The target is a NUDIX hydrolase from Streptomyces.

Target sequence: MSDVVRRSARAILLDGEELVLIKRTKPGREPYWVTVGGGVEADDDTIEAALHREVFEELGGTVDRAELVYLITDQLNGGIGVQYIFAPRLVAMDLTARTGTEFSKPERGAPTRSSGSRSLAMPSVN

Starting minibinder sequence: PPPPLSQARGAGYEATPIARDGDTEIIRVRFLSGDEVPDLSTVDPDPDAPDPPPSAEALERILEIALERLQ

Predicted structure:
Amino acid sequence: MSDVVRRSARAILLDGEELVLIKRTKPGREPYWVTVGGGVEADDDTIEAALHREVFEELGGTVDRAELVYLITDQLNGGIGVQYIFAPRLVAMDLTARTGTEFSKPERGAPTRSSGSRSLAMPSVN
Amino acid sequence: PPPPLSQARGAGYEATPIARDGDTEIIRVRFLSGDEVPDLSTVDPDPDAPDPPPSAEALERILEIALERLQ
Repeated sequence: MSDVVRRSARAILLDGEELVLIKRTKPGREPYWVTVGGGVEADDDTIEAALHREVFEELGGTVDRAELVYLITDQLNGGIGVQYIFAPRLVAMDLTARTGTEFSKPERGAPTRSSGSRSLAMPSVN
Repeated sequence: PPPPLSQARGAGYEATPIARDGDTEIIRVRFLSGDEVPDLSTVDPDPDAPDPPPSAEALERILEIALERLQ
């Protein structure tokens, strides 16, 4: 028997009639899908607080009315992982406000700027 | 310039990327049937991910819950 060594908060996020997911495609591997979310951190007050933080970090998103709807238990190296799956209401999403490391710079078909004096390129991000 | 985002279609779903960062895309998925669960599972999960990707069973349940919420 192993102890719980990791907790995660993840969201079934619906934007209108569409589900928002993350698709990962690493070189040499098949693409795979995950829900928005991630690990609960020590300074998160609750698991639901981690959900709010992760949605903001990954999408610039705001949610409310989070409801826990499913649990996933995983065998990890060193113990058990528990993933808490919520179904919150997506209130807003601003992809330019993302604060996660992978998403600190918007990368969509049209770069926001390319000049040497790019104000958006300076690390003045909020 | 980075490659353009592209829409994809699979069995029971249509996926539209809305942001991309390296090997990661944020995707909006439209279900093509109100009662059909699309197959989004993979056989080659990323061993370095801090959370394992959901099993095929767990992913199916998550997608069923999403479909129920859309009803």

All structures and effects described here are computed predictions, and none has been measured in a laboratory.

The first mutant carries D21P, in binder strand 2, where the aspartate lies against target E102. Predicted affinity is essentially unchanged, and the starting design remains the incumbent. The proline rests on target R98 instead, suggesting that the original contact matters little.

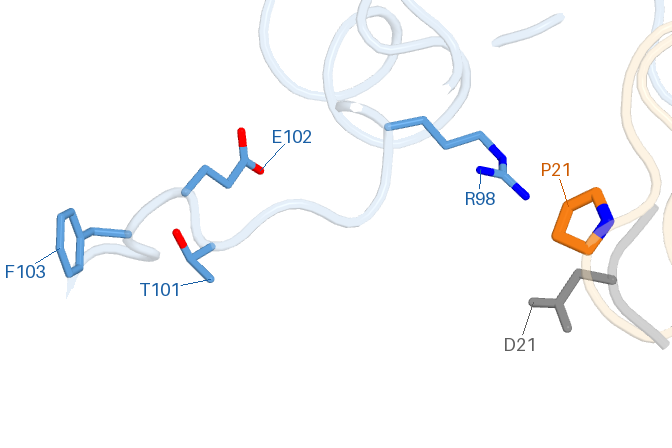
D21P near target R98 and E102, with the old side chain gray, the new one orange and target residues blue. Dashes in these pictures mark polar contacts in a single prediction; the discussion ignores those that don't recur across predictions.

In D51Q/L63M/R69S, loop residue D51 starts with salt bridges to target R6 and R10. In the binder helix, L63 grazes target L19 and R69 pairs with target E67. The mutant is predicted to destabilize the complex and is dropped. Q51 hydrogen-bonds to target S8 and D74, and M63 packs against target L19, but S69 makes only glancing contacts. The lost salt bridges may be responsible, though no replacement is isolated.

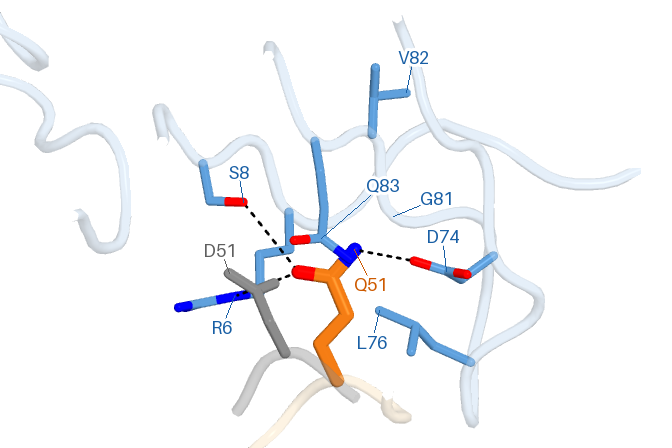
D51Q with target R6, S8, D74 and Q83.

I27Y alters a strand 3 residue that pairs its backbone with target L21 and lies against target K23 and W33. It is expected to enhance affinity and becomes the incumbent. The tyrosine keeps the same partners, so its ring may simply cover the tryptophan and the lysine's aliphatic stem better.

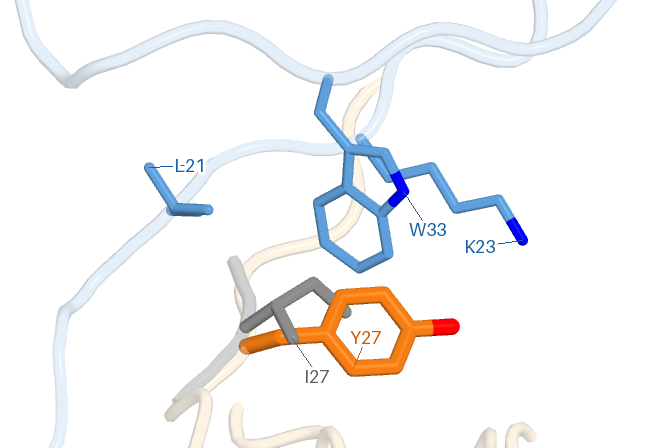
I27Y with target L21, K23 and W33.

D21F/R28F/V29I follows. D21 now just brushes target R98, while in strand 3, R28 forms a salt bridge with target D15 and V29 pairs its backbone with target L19. Predicted binding holds level, and the incumbent stays. F21 packs against target L95, R98 and P106, F28 reaches target V20 and M93, and I29 adds target W33. The extra packing may only offset the lost salt bridge.

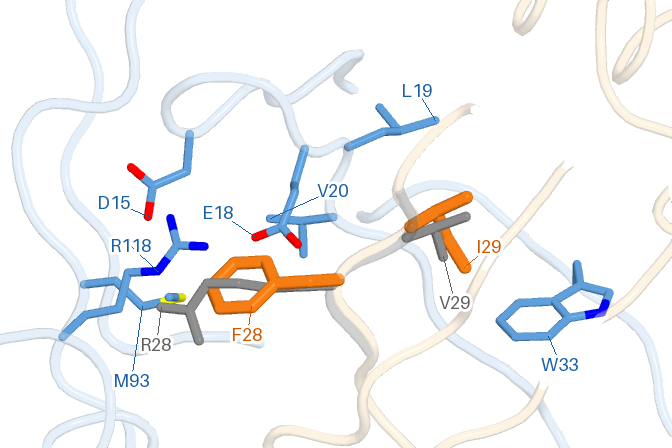
R28F and V29I with target D15, E18, L19, V20 and W33.

D48N neutralizes a loop residue with no lasting target contact. Predicted affinity hardly moves, and the replacement is not kept. The asparagine likewise finds no partner.

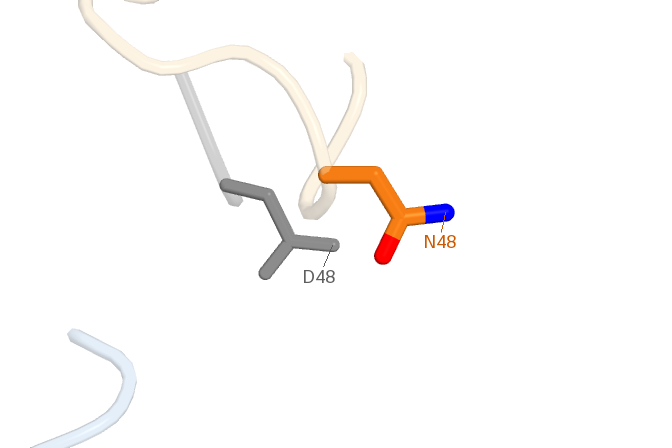
D48N, with the old binder laid onto the new pose and no target residue close enough to draw.

In I18L/L40F/P50E, strand 2 residue I18 touches target M93 and L95, loop residue L40 rests on target W33, and P50 skims target R6. The mutant is predicted to leave stability about the same and is set aside. L18 retains only target M93, F40 adds target L21, and E50 stays peripheral, so gains and losses may cancel.

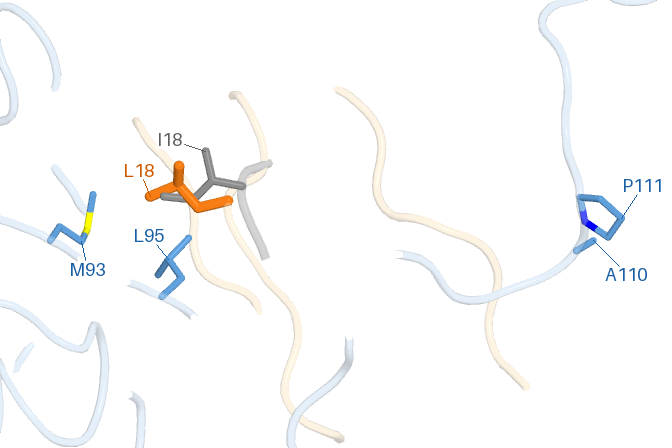
I18L with target M93 and L95.

P54R/R69F/L70Y changes a loop proline lying on target V34, the arginine paired with target E67, and a helix leucine touching target L14 and E17. It is predicted to impair binding severely and is rejected. The pose shifts, R54 has no stable partner, F69 packs against target V69 and A87, and Y70 loses target L14. A charge beside a nonpolar patch or two bulky rings on the helix could each be at fault.

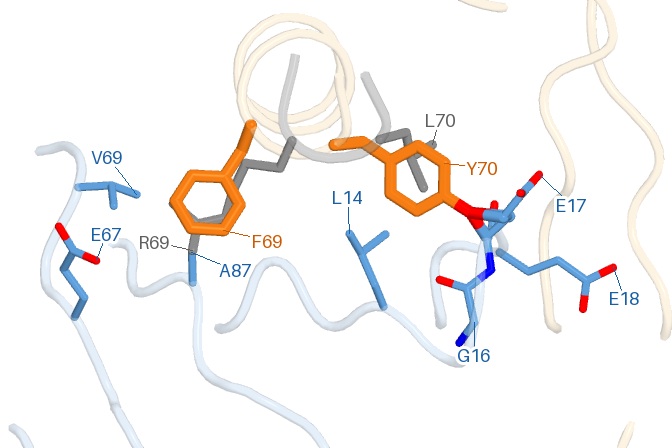
L70Y and R69F with target L14, E17, E67, V69 and A87.

P50E is next tested alone, at the proline that skims target R6. No appreciable change in affinity is expected, and the incumbent stands. E50 hydrogen-bonds to that arginine through its backbone, which apparently adds little.

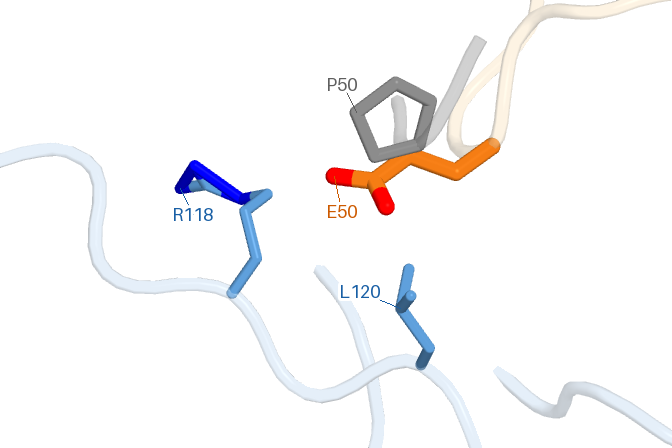
P50E with target R118 and L120.

In I18F/V43R/A66I, the original residues contact target M93 and L95 (I18), E30 (loop residue V43) and L19 (helix residue A66). Predicted affinity is much lower, and the mutant is discarded. F18 keeps only target M93, R43 makes no steady contact, and I66 meets target I12 and L14. Binder R61, I62 and I65 all lose contacts, suggesting that the larger residue at 66 may unseat the helix.

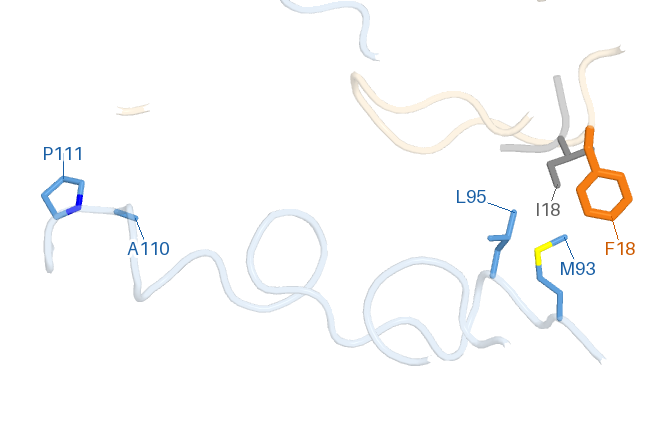
I18F with target M93 and L95.

I18H/V29K/D51Q replaces the isoleucine on target M93 and L95, the valine on target L21, and the aspartate now bridging target R10 and R24. It is predicted to destabilize the complex greatly and is not retained. No reliable pose emerges, so new contacts cannot be assigned. Placing lysine in a nonpolar site and removing the loop's charge are both plausible causes.

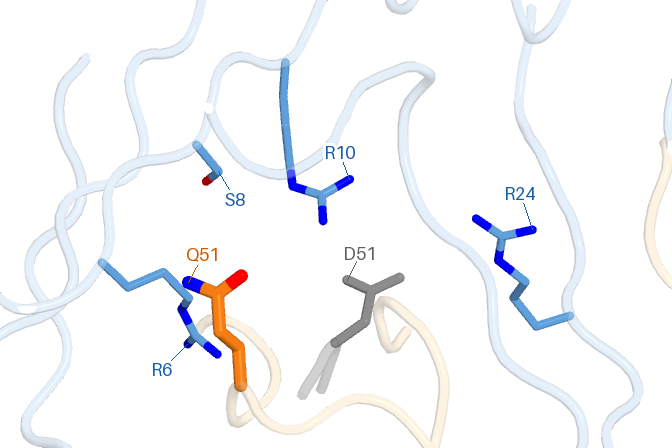
D51Q laid onto the earlier design's pose, with target R6, S8, R10 and R24.

R69M removes the helix arginine that pairs with target E67 and touches target A87. Predicted affinity is similar, so arginine stays. Methionine packs against target I12, L14 and A87, implying that nonpolar contact can substitute for this salt bridge.

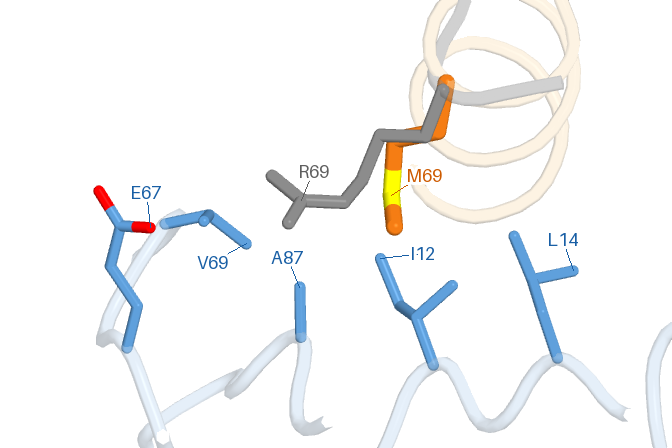
R69M with target I12, L14, E67 and A87.

In P17M/I18Y/T24Y, P17 has no target partner, I18 lies on target M93 and L95, and T24 in strand 3 hydrogen-bonds to target R24. The predicted effect on binding is negligible, and the incumbent is unchanged. M17 remains free, Y18 adds a hydrogen bond to target D15, and Y24 packs against target I22 and R24. Position 18 thus appears able to accept a ring, which argues against size alone explaining the I18F mutant.

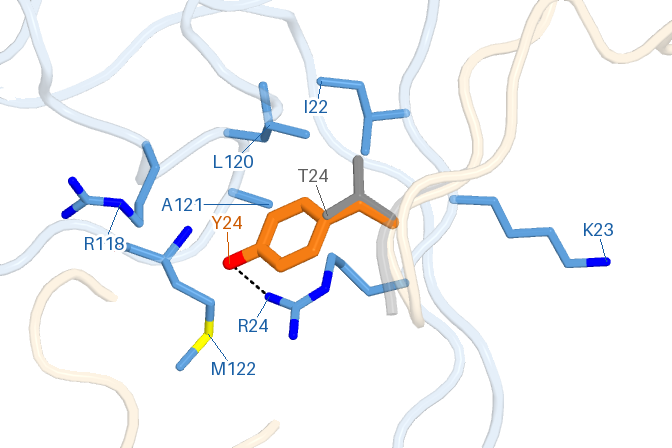
T24Y with target I22, K23 and R24.

D48N/P50E/P54F combines loop replacements at the unengaged D48, at P50 near target R6, and at P54 on target V34. It is predicted to stabilize the complex and becomes the incumbent. N48 hydrogen-bonds to target N77, the E50 backbone to target R6, and F54 settles among target R10, V34, T35, I72 and Q83. Binder S41 also gains hydrogen bonds to target P31 and W33. Because the other two replacements are neutral individually, the ring filling this pocket is the likeliest cause, although cooperation is possible.

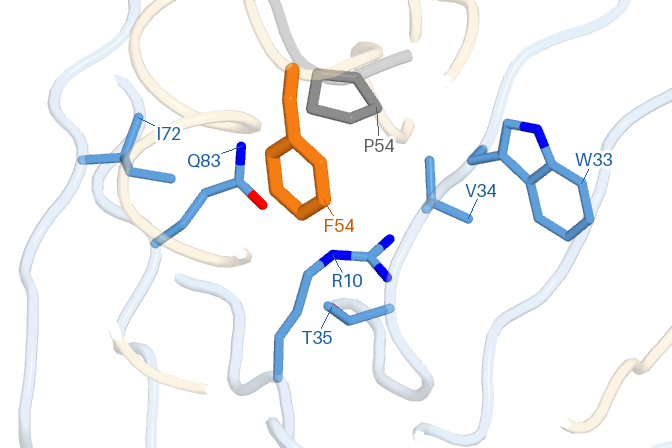
P54F with target R10, V34, T35, I72 and Q83.

T24R/D44P/A49D replaces the threonine bonded to target R24 and two loop residues without steady contacts. Predicted affinity is higher, and all three are carried forward. Binder R24 forms a salt bridge with target E58 and packs against target I22, despite lying close to the like-charged target R24. D49 pairs with target R29, which P44 only grazes, and binder D23 now pairs with target R24. Better charge complementarity may explain the gain, but the contributions cannot be separated.

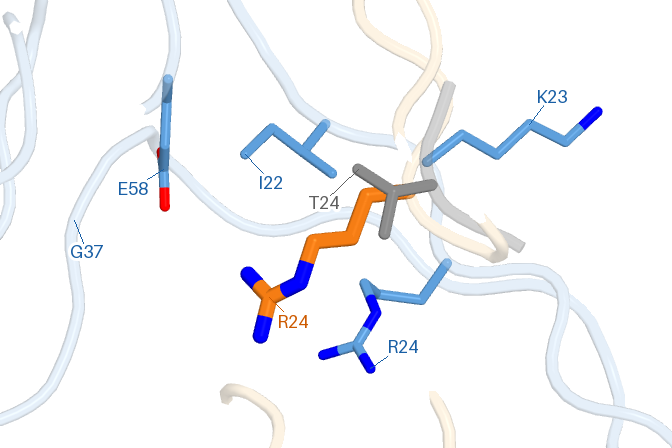
T24R with target I22, R24 and E58.

I62V shortens a helix residue in contact with target I12, Y70 and I85. It is expected to leave affinity much as it is and is not adopted. Valine loses only target I85, a contact that seems dispensable.

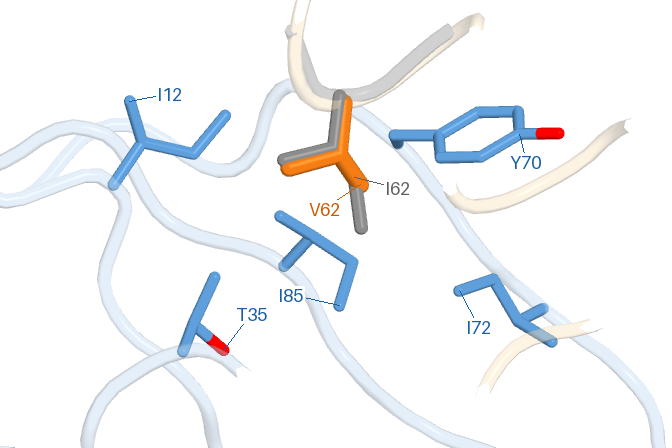
I62V with target I12, Y70 and I85.

P47G removes a loop proline that rests on target L76 and pairs its backbone with target N77. Predicted stability is comparable, and proline is retained. Glycine loses both contacts, while binder P44 and D46 engage target R29, so the loop may compensate by rearranging.

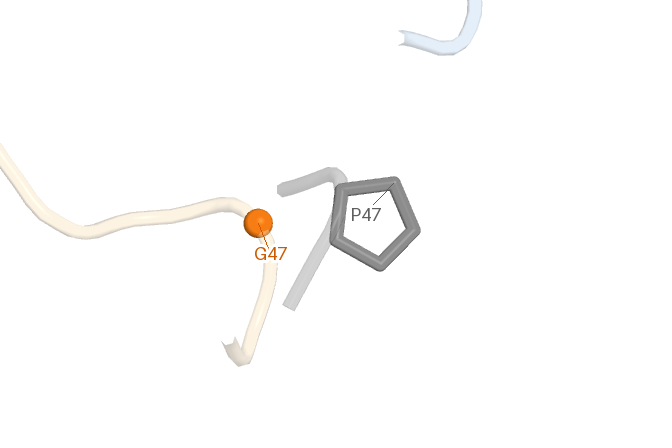
P47G, with the old binder laid onto the new pose and no target residue close enough to draw.

In P2K/E25Q/L59V, P2 has no target partner, E25 in strand 3 pairs its backbone with target K23 and touches target T25, and helix residue L59 brushes target W33. The mutant is expected to reduce affinity sharply and is rejected. Q25 keeps the same contacts, K2 and V59 have none, and binder S41 loses its hydrogen bonds to the target. These modest changes do not readily explain so large an effect.

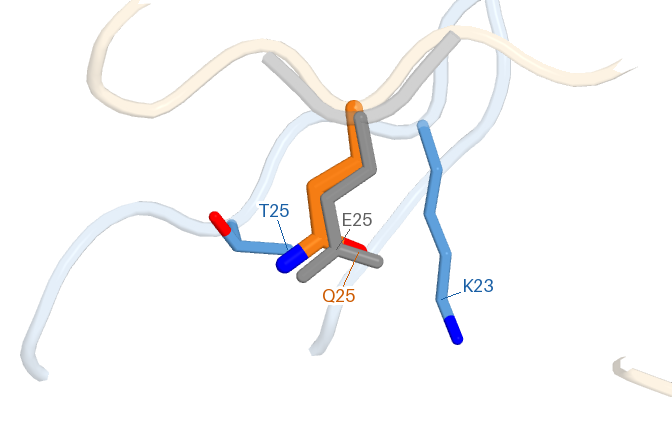
E25Q with target K23 and T25.

Y13L/I26L/P53A alters residues lying against target W33 (Y13, strand 2), L59 (I26, strand 3) and Y32 (P53, loop). It is predicted to impair binding, and the incumbent stays. L13 loses the tryptophan, L26 adds target V20 and I22, and A53 still touches target Y32. The S41 hydrogen bonds again disappear, so looser packing around target W33 is a possible cause.

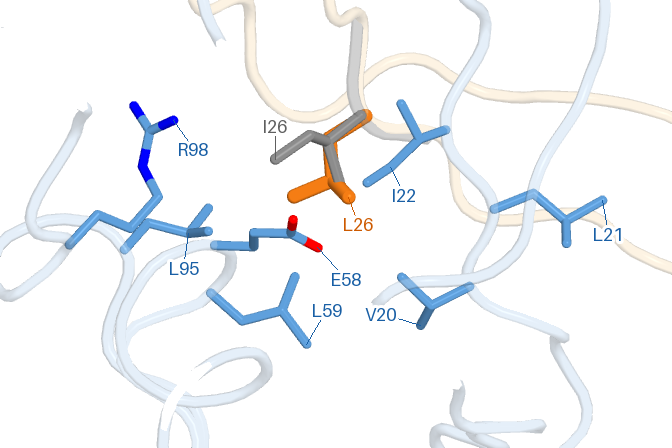
I26L with target V20, I22 and L59.

In D21E/N48D/F54Y, D21 lies loosely near target R98, N48 bonds to target N77, and F54 fills its pocket. Predicted affinity is about equal, and the mutant is not kept. E21 gains a salt bridge with target R98, D48 loses its partner, and Y54 packs against target V34 and I72 while hydrogen-bonding to target T35. The pocket appears to accept either ring.

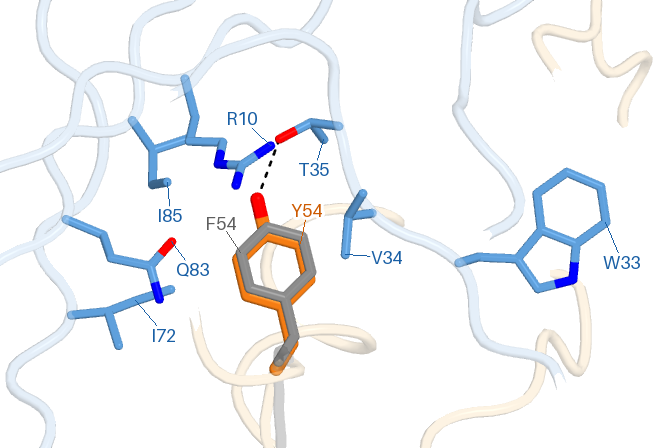
F54Y with target R10, V34, T35, I72 and Q83.

The best design overall carries T24R/I27Y/D44P/D48N/A49D/P50E/P54F. Its predicted affinity is much higher than that of the starting design, and its interface is modelled with confidence.

Final sequence: PPPPLSQARGAGYEATPIARDGDREIYRVRFLSGDEVPDLSTVPPDPNDEDPPFSAEALERILEIALERLQ

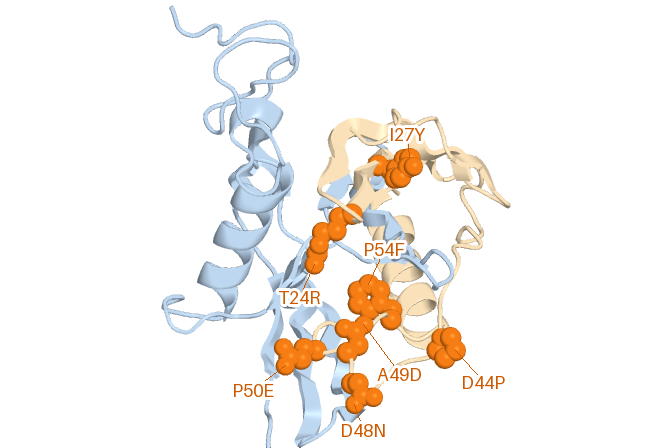
The final complex, with the target pale blue, the binder pale orange and side chains that differ from the start as orange spheres.

The predictions favor a binder whose strand residues 25, 27 and 29 pair with the backbone of target K23, L21 and L19. Tyrosine at 27, the only replacement predicted to help on its own, joins Y13, a branched nonpolar residue at 29, and L40 around target W33. In the loop, the preferred pattern is an aromatic ring at 54 against target V34 and I72, and aspartate at 51 facing target R6, R10 and R24. Salt bridges from binder D49 to target R29 and from binder R24 to target E58 also accompany higher predicted affinity. The helix contributes nonpolar contacts, with isoleucine or valine at 62 and I65 against target I12, while position 69 accepts arginine or methionine.

The models suggest avoiding positive charge at 29 or 54, loss of the acid at 51, bulkier residues at 66 and 70, and changes that loosen packing around target W33. Each caution rests on mutants with several replacements, as does the unexplained drop in predicted affinity with P2K/E25Q/L59V.